Biochemist: A tryptophan on a helix, with phenylalanines nearby, marks this site on our target, the small oxygenase component of bacterial salicylate 5-hydroxylase.

The target sequence is: MTADILGAIDELQLRYAAALDEKDMAAWLATFSQTPTASYICTSLEAETSGQLLAMMLDDCHARLEDRVTFVTKVWAGTFQDYQTRHIVQRVKAMAEGSLISVRSNFIASYTPEETGQSGILASGYYDDLVEVTGNTARFLSKKAVMDASVLPHYLVYPL

The starting minibinder is: MKRRFFSKELNEKDDSEDQIAYHLVDYIEENISSASPKQRKAIKKGAEKLLKLAKEKKAFPEVIQLLEDILKKL

The two are predicted to dock like this:
Amino acid sequence: MTADILGAIDELQLRYAAALDEKDMAAWLATFSQTPTASYICTSLEAETSGQLLAMMLDDCHARLEDRVTFVTKVWAGTFQDYQTRHIVQRVKAMAEGSLISVRSNFIASYTPEETGQSGILASGYYDDLVEVTGNTARFLSKKAVMDASVLPHYLVYPL
Amino acid sequence: MKRRFFSKELNEKDDSEDQIAYHLVDYIEENISSASPKQRKAIKKGAEKLLKLAKEKKAFPEVIQLLEDILKKL
Repeated sequence: MTADILGAIDELQLRYAAALDEKDMAAWLATFSQTPTASYICTSLEAETSGQLLAMMLDDCHARLEDRVTFVTKVWAGTFQDYQTRHIVQRVKAMAEGSLISVRSNFIASYTPEETGQSGILASGYYDDLVEVTGNTARFLSKKAVMDASVLPHYLVYPL
Repeated sequence: MKRRFFSKELNEKDDSEDQIAYHLVDYIEENISSASPKQRKAIKKGAEKLLKLAKEKKAFPEVIQLLEDILKKL
């Protein structure tokens, strides 16, 4: 894996994290490939290790990613208590997988609810990602967020 | 907090609006008893927007009914 390719992968994950922490759903969507099969899945370690095909968020095509953006921006805006997040992501492993790159990363997402002002851990876990690189630009073909817990301290409005 | 999970094998029948509707109802049930008048109004407005979207996308009848029922409580 070349340093340029790893740099593009790390830049992609930085754009992803910034989009969510800034509540920029258009930027979030832009981190995904335009292919119809682009996907985002959020599940738990319990579900993952049991072999059950269960997910908390199951956007298994680009049209559903677009619907996620619509839901967050047009439906949820102003209907729930706001919270601020900070995503901390550490790449663990990147491996060529044909024309794609398989990337494992650890993540911790903190949250600060507007109503309490008290910061805590929203979720911790790992990402299993398939990344496409075109030139110096990387995009997710798929992202799977696997949370360590299936019970969270706050309802998820935004993807992890 | 209890969180709803969806089966990938059944996802062809559970469109995006279906997933979102179930999550919205879960949110309402968890939070409505402690919601301020401002929060209740905002939740109602969001549920109305989702119901309109669900009808436009021809979501499953049981999901539309769920949204209609929760709106009666708001």

Structural biologist: Every structure and outcome here is a prediction, with no binding measurements behind it. The binder's opening loop runs along target residues 53 to 56, its second helix faces target F71, W76 and Y155, and its third helix lies alongside.

Biochemist: What does S16P/L53F do to the binder?

Structural biologist: Binder S16 hydrogen-bonds to target D67, and binder L53 grazes target T70. The pair ranks about level, so the start stays. P16 meets target D67 and R68, and F53 meets target T70, F71 and V75. Contacts lost by binder H23 and Y27 may offset those gains.

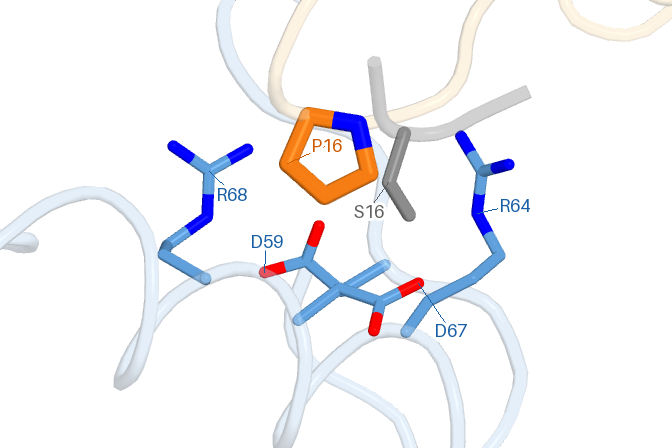
S16P near target D59, R64, D67 and R68, with the old side chain gray, the new one orange and target residues blue. Each close-up shows one of several predicted models, with close polar atoms joined by dashes; only those that persist from model to model count as bonds in the text.

Biochemist: And L50D/K57M, in the third helix?

Structural biologist: L50 brushes target V75, while K57 forms a salt bridge with target D67. The variant ranks lower and has no reliable placement. Removing the bridge or putting charge beside a hydrophobic patch could be responsible.

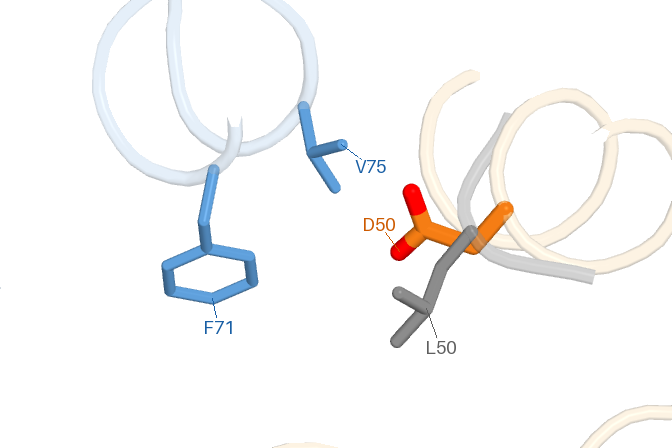
L50D laid onto the earlier pose, beside target F71 and V75.

Biochemist: How about R3L/F6V/E12D/Q39L?

Structural biologist: R3 lies against target M56 and Y155 and bonds to the target's H154 backbone. F6 pairs backbones with target A55, E12 skims target R64, and Q39 rests on target Q81. Predicted binding is weaker. With no dependable pose, contacts cannot explain why.

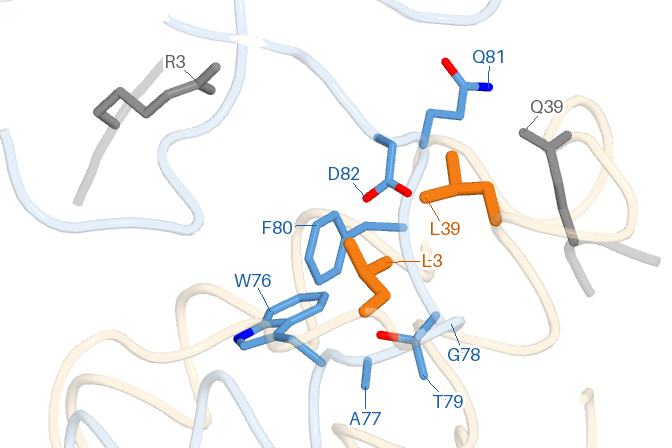
R3L and Q39L laid onto the earlier pose, with target W76 through D82.

Biochemist: What happens with R3I/S7F?

Structural biologist: R3 has those same contacts, and S7 lightly touches target L53, L54 and L58. This ranks lower, and the binder's position is uncertain. Losing a polar side chain or crowding the loop might contribute.

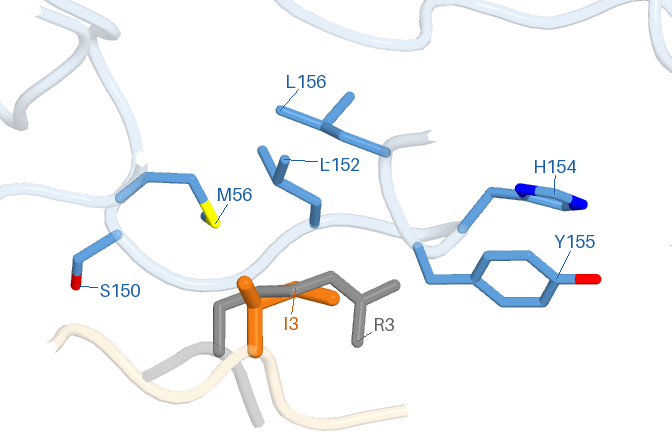
R3I among target M56, H154, Y155 and L156.

Biochemist: And R3Q/I20E?

Structural biologist: Besides R3, this replaces I20, which sits against target F71 from the second helix. It ranks far higher and becomes the running best. Q3 still meets target M56 and Y155, and bonds to the backbones of target L152 and L156. E20 keeps target F71, adding a salt bridge to target R68 and a hydrogen bond to target W76. Glutamate plausibly satisfies polar groups that isoleucine cannot, though the mutations share the credit.

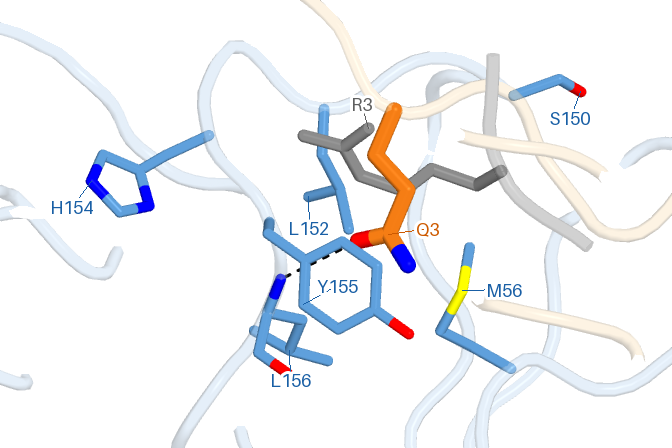
R3Q with target M56, L152, Y155 and L156.

Biochemist: On that background, what does S16K do?

Structural biologist: S16 bonds to target D67 and touches target F71. The mutation is predicted to be harmful. Lysine reaches target L58 and D60 instead, and its salt bridge with D60 apparently fails to make up for serine's contacts.

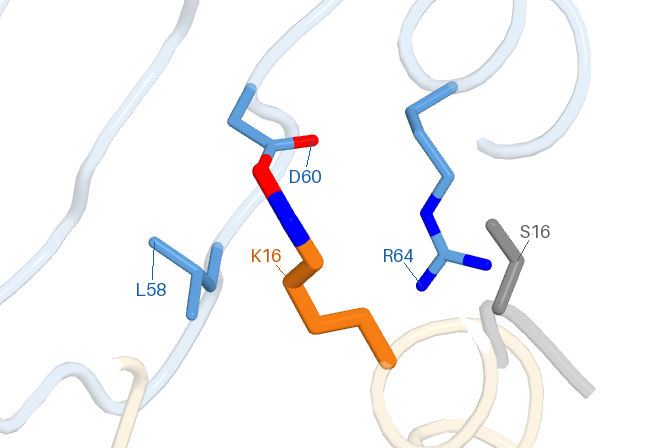
S16K near target L58, D60 and R64, with the old binder laid onto the new pose.

Biochemist: What about K57R?

Structural biologist: K57 pairs its charge with target D67. Predicted binding is stronger, so R57 is carried forward. The salt bridge persists, and arginine's broader charged group may give it better geometry. Contacts also shift elsewhere, with binder Y27 gaining target W76 as binder L50 loses it.

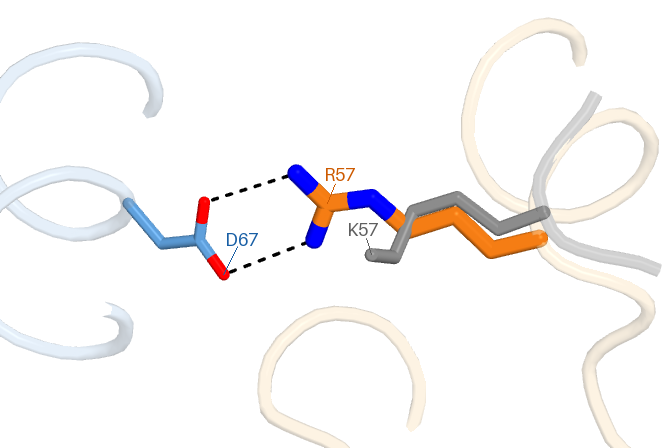
K57R and target D67, with the old binder laid onto the new pose.

Biochemist: How does M1F/F5I/I43N/G46F fare?

Structural biologist: M1 pairs backbones with target L152, and F5 nestles among target T43, S44, L54, A55 and M56. I43 rests on target T79, and G46 grazes target K74 and V75. The variant ranks far lower. Its pose shifts: I5 keeps only target L54, F1 and N43 largely disengage, and F46 meets target W76 and T79. A loosened loop or added bulk could be the cause.

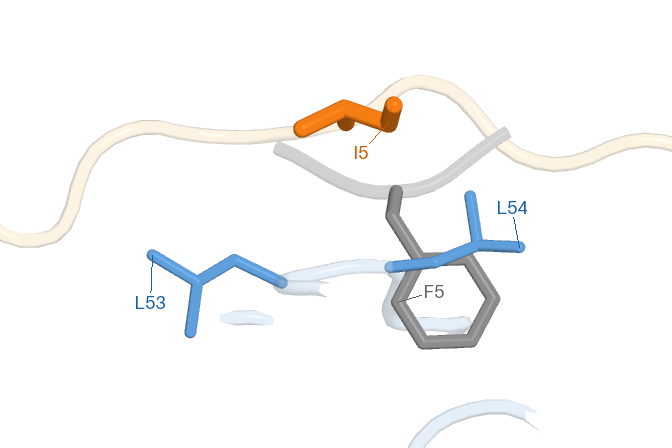
F5I by target L53 and L54, with the old binder laid onto the new pose.

Biochemist: And Q39N/K49D?

Structural biologist: From the third helix, Q39 contacts target T79 and K49 contacts target K74. Predicted binding is much weaker. Both shorter side chains largely lose touch, and binder K8 and N11 lose their bonds to target D60. Aspartate might be expected to attract target K74, but it seems to lack the reach.

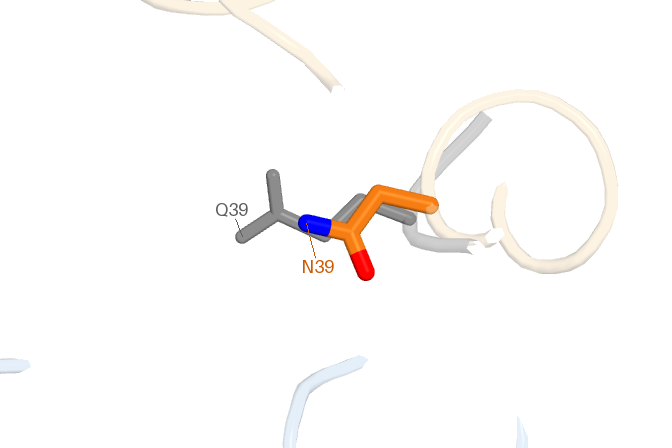
Q39N with the old binder laid onto the new pose and no target residue close enough to draw.

Biochemist: What does the round with F5W/N11D show?

Structural biologist: F5 occupies the patch around target L54, and N11 hydrogen-bonds to target D60 and R64. Together the mutations are predicted to be harmless, but the running best stands. W5 adds target M147 and S150, while D11 holds no steady contact, so a gain and a loss may cancel.

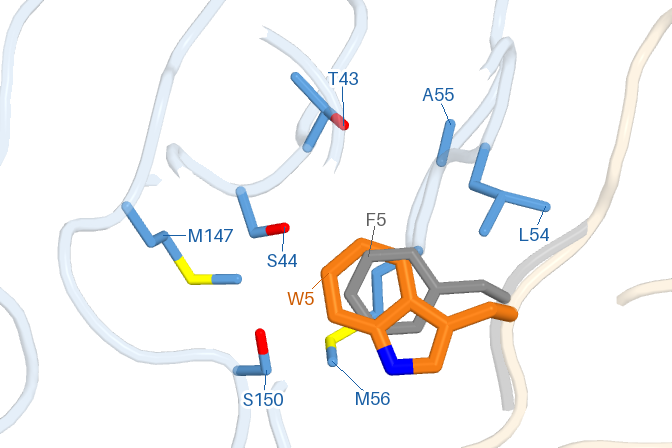
F5W among target T43, L54, M56, M147 and S150.

Biochemist: And R4E/F6V/S7H/Y27D?

Structural biologist: R4 and S7 only skim the target, and F6 bonds to target A55 through its backbone. Y27 lies against target W76, T79 and Y155. This ranks far lower, with no trustworthy pose. Replacing a ring with a charge among aromatics is a plausible cause, though not an isolated one.

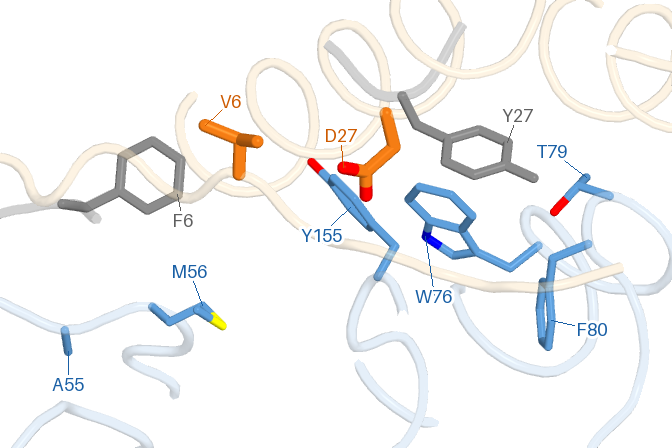
Y27D and F6V laid onto the earlier pose, with target A55, W76, F80 and Y155.

Biochemist: What about D14L/D15G/A42K/I43Y?

Structural biologist: D14's backbone bonds to target R64, which D15 brushes. A42 touches target G78 and T79, and I43 also meets T79. The set ranks higher and becomes the running best. L14 keeps the backbone bond and K42 stays on target T79, while G15 and Y43 make only glancing contact. Binder Y27 gains target F80 and a bond to target Q81's backbone, so the benefit may be indirect.

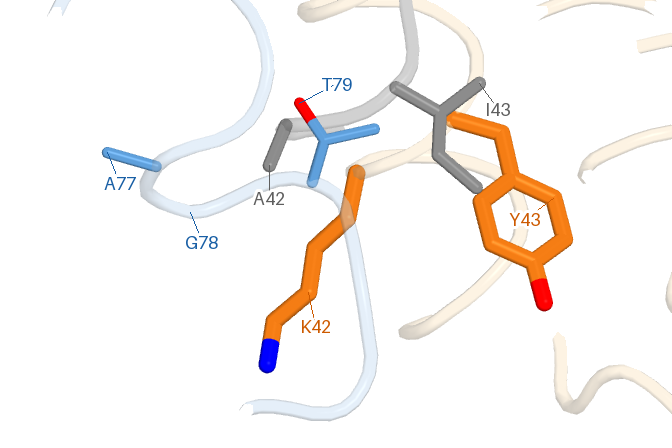
A42K and I43Y beside target A77, G78 and T79.

Biochemist: What does L53E do?

Structural biologist: The binder's L53 now leans on target F71. The mutation is predicted to be very harmful. E53 finds no steady partner, binder L50 loses target F71, and binder R57 loses its salt bridge. A charge probably unsettles this hydrophobic face of the third helix.

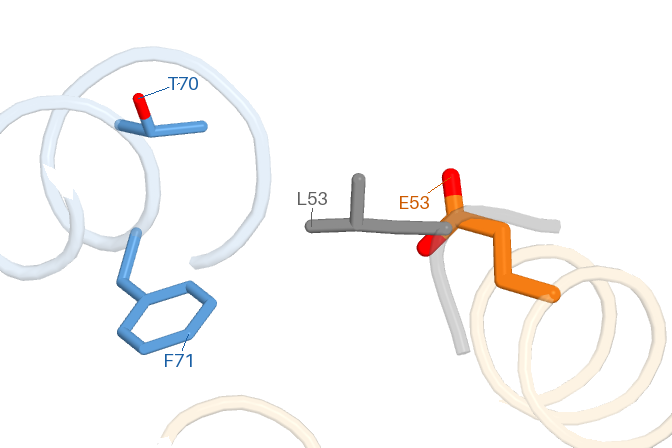
L53E next to target T70 and F71.

Biochemist: And H23W/L50V?

Structural biologist: H23's backbone bonds to target Y155, and L50 covers target F71 and V75. The pair ranks lower. W23 spreads over target M56, M57, W76 and Y155, but binder V50 and S16 both lose target F71. That loss may outweigh the added packing.

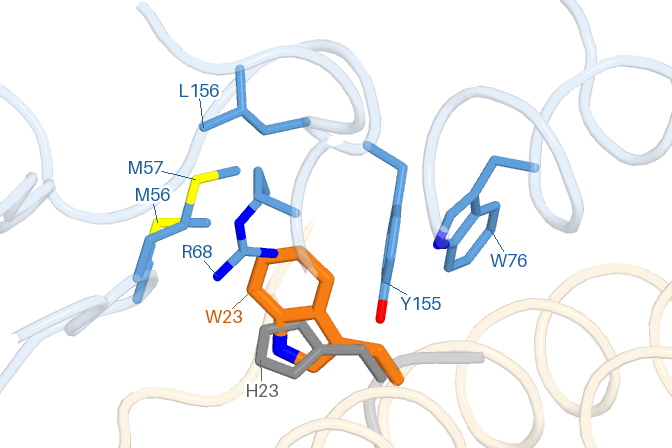
H23W among target M56, M57, W76 and Y155.

Biochemist: How does N11D/S16V compare?

Structural biologist: N11 hydrogen-bonds to target L58, D60 and R64, and S16 to target D67. Predicted binding is weaker. D11 gains a salt bridge with target R64 but sits near the like charge of target D60, and V16 packs without serine's bond. Neutral hydrogen-bonding groups seem better suited to these mixed charges.

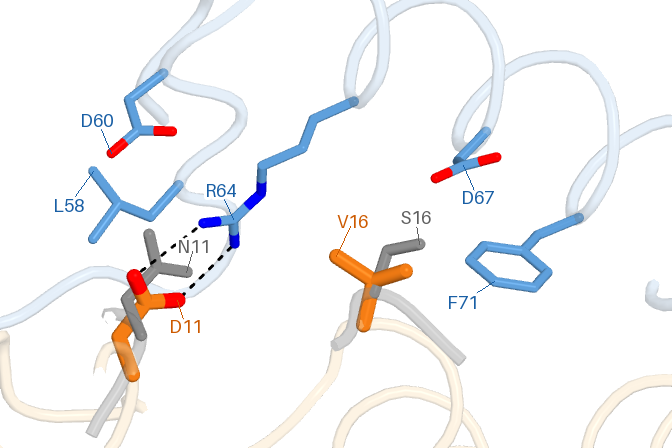
S16V and N11D with target L58, D60, R64, D67 and F71.

Biochemist: What about S16A/E20D?

Structural biologist: S16 bonds to target D67, while E20 engages target R68, F71 and W76. This ranks far lower. D20 keeps the salt bridge and packing but loses the bond to target W76, probably because it is shorter. A16 loses its hydrogen bond too, so either mutation could carry the cost.

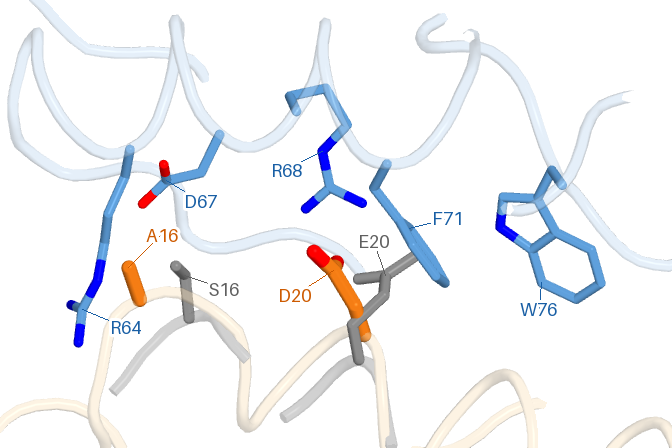
E20D and S16A with target D67, R68, F71 and W76.

Biochemist: And F5L alone?

Structural biologist: F5 touches target T43, S44, A47, L54, A55 and M56. The ranking is essentially unchanged, and F5 stays. Leucine retains target L54, A55 and M56, suggesting that this stretch supplies the packing that matters.

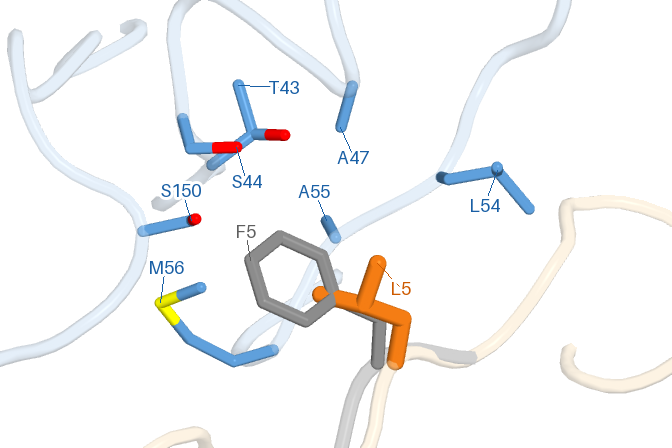
F5L among target T43, S44, L54, A55 and M56.

Biochemist: What comes of Q3S/S16V?

Structural biologist: Q3 meets target M56, Y155 and L156, and S16 bonds to target D67. Predicted binding is much weaker. S3 bonds to target S150's backbone and gives up target Y155 and L156, while V16 lacks a hydroxyl. Glutamine's reach may matter, although this round does not isolate it.

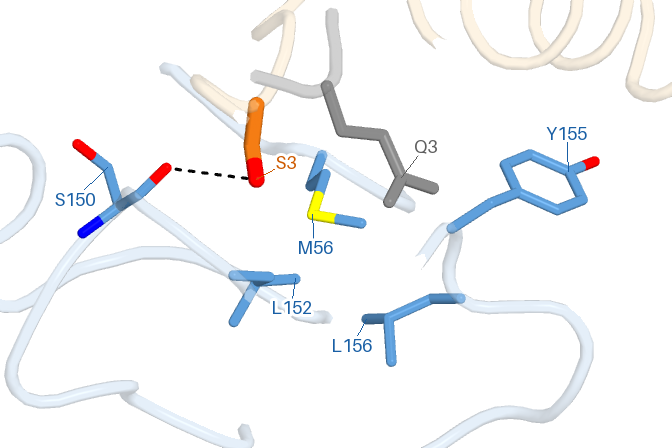
Q3S with target M56, S150, Y155 and L156.

Biochemist: And S16V/Y27F?

Structural biologist: S16 has its bond to target D67. Y27 sits among target W76, F80 and Y155 and bonds to target Q81's backbone. The variant ranks lower. Both hydrogen bonds disappear and F27 loses target W76, so one or both hydroxyls probably help.

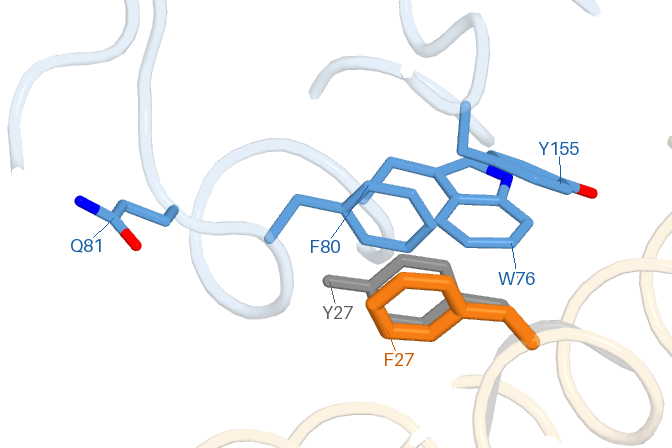
Y27F beside target W76, F80, Q81 and Y155.

Biochemist: Which design is best overall?

Structural biologist: The one carrying R3Q/D14L/D15G/I20E/A42K/I43Y/K57R, which ranks far higher than the start and has a confidently predicted interface.

Its sequence is: MKQRFFSKELNEKLGSEDQEAYHLVDYIEENISSASPKQRKKYKKGAEKLLKLAKERKAFPEVIQLLEDILKKL

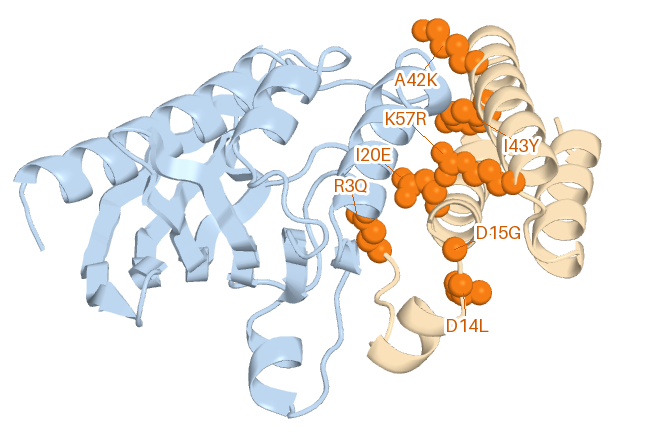
The final complex, with the target pale blue, the binder pale orange and side chains that differ from the start as orange spheres.

Biochemist: So what does this target want from a binder?

Structural biologist: The predictions favor a second helix that combines packing with hydrogen bonds: serine at 16 for target D67, glutamate at 20 for target R68 and W76, and tyrosine at 27 for the aromatic cluster. In the third helix, they favor hydrophobic side chains at 50 and 53 against target F71, and arginine at 57 opposite target D67. Near the binder's N-terminus, they favor backbone pairing with the target, glutamine at 3, a hydrophobic residue such as phenylalanine or leucine at 5, and asparagine at 11.

They disfavor acidic residues at binder positions 27, 50 and 53, lysine or valine at 16, and shorter side chains at 3 and 20, though several of these preferences rest on combined mutations. Extra contacts alone do not ensure stronger predicted binding.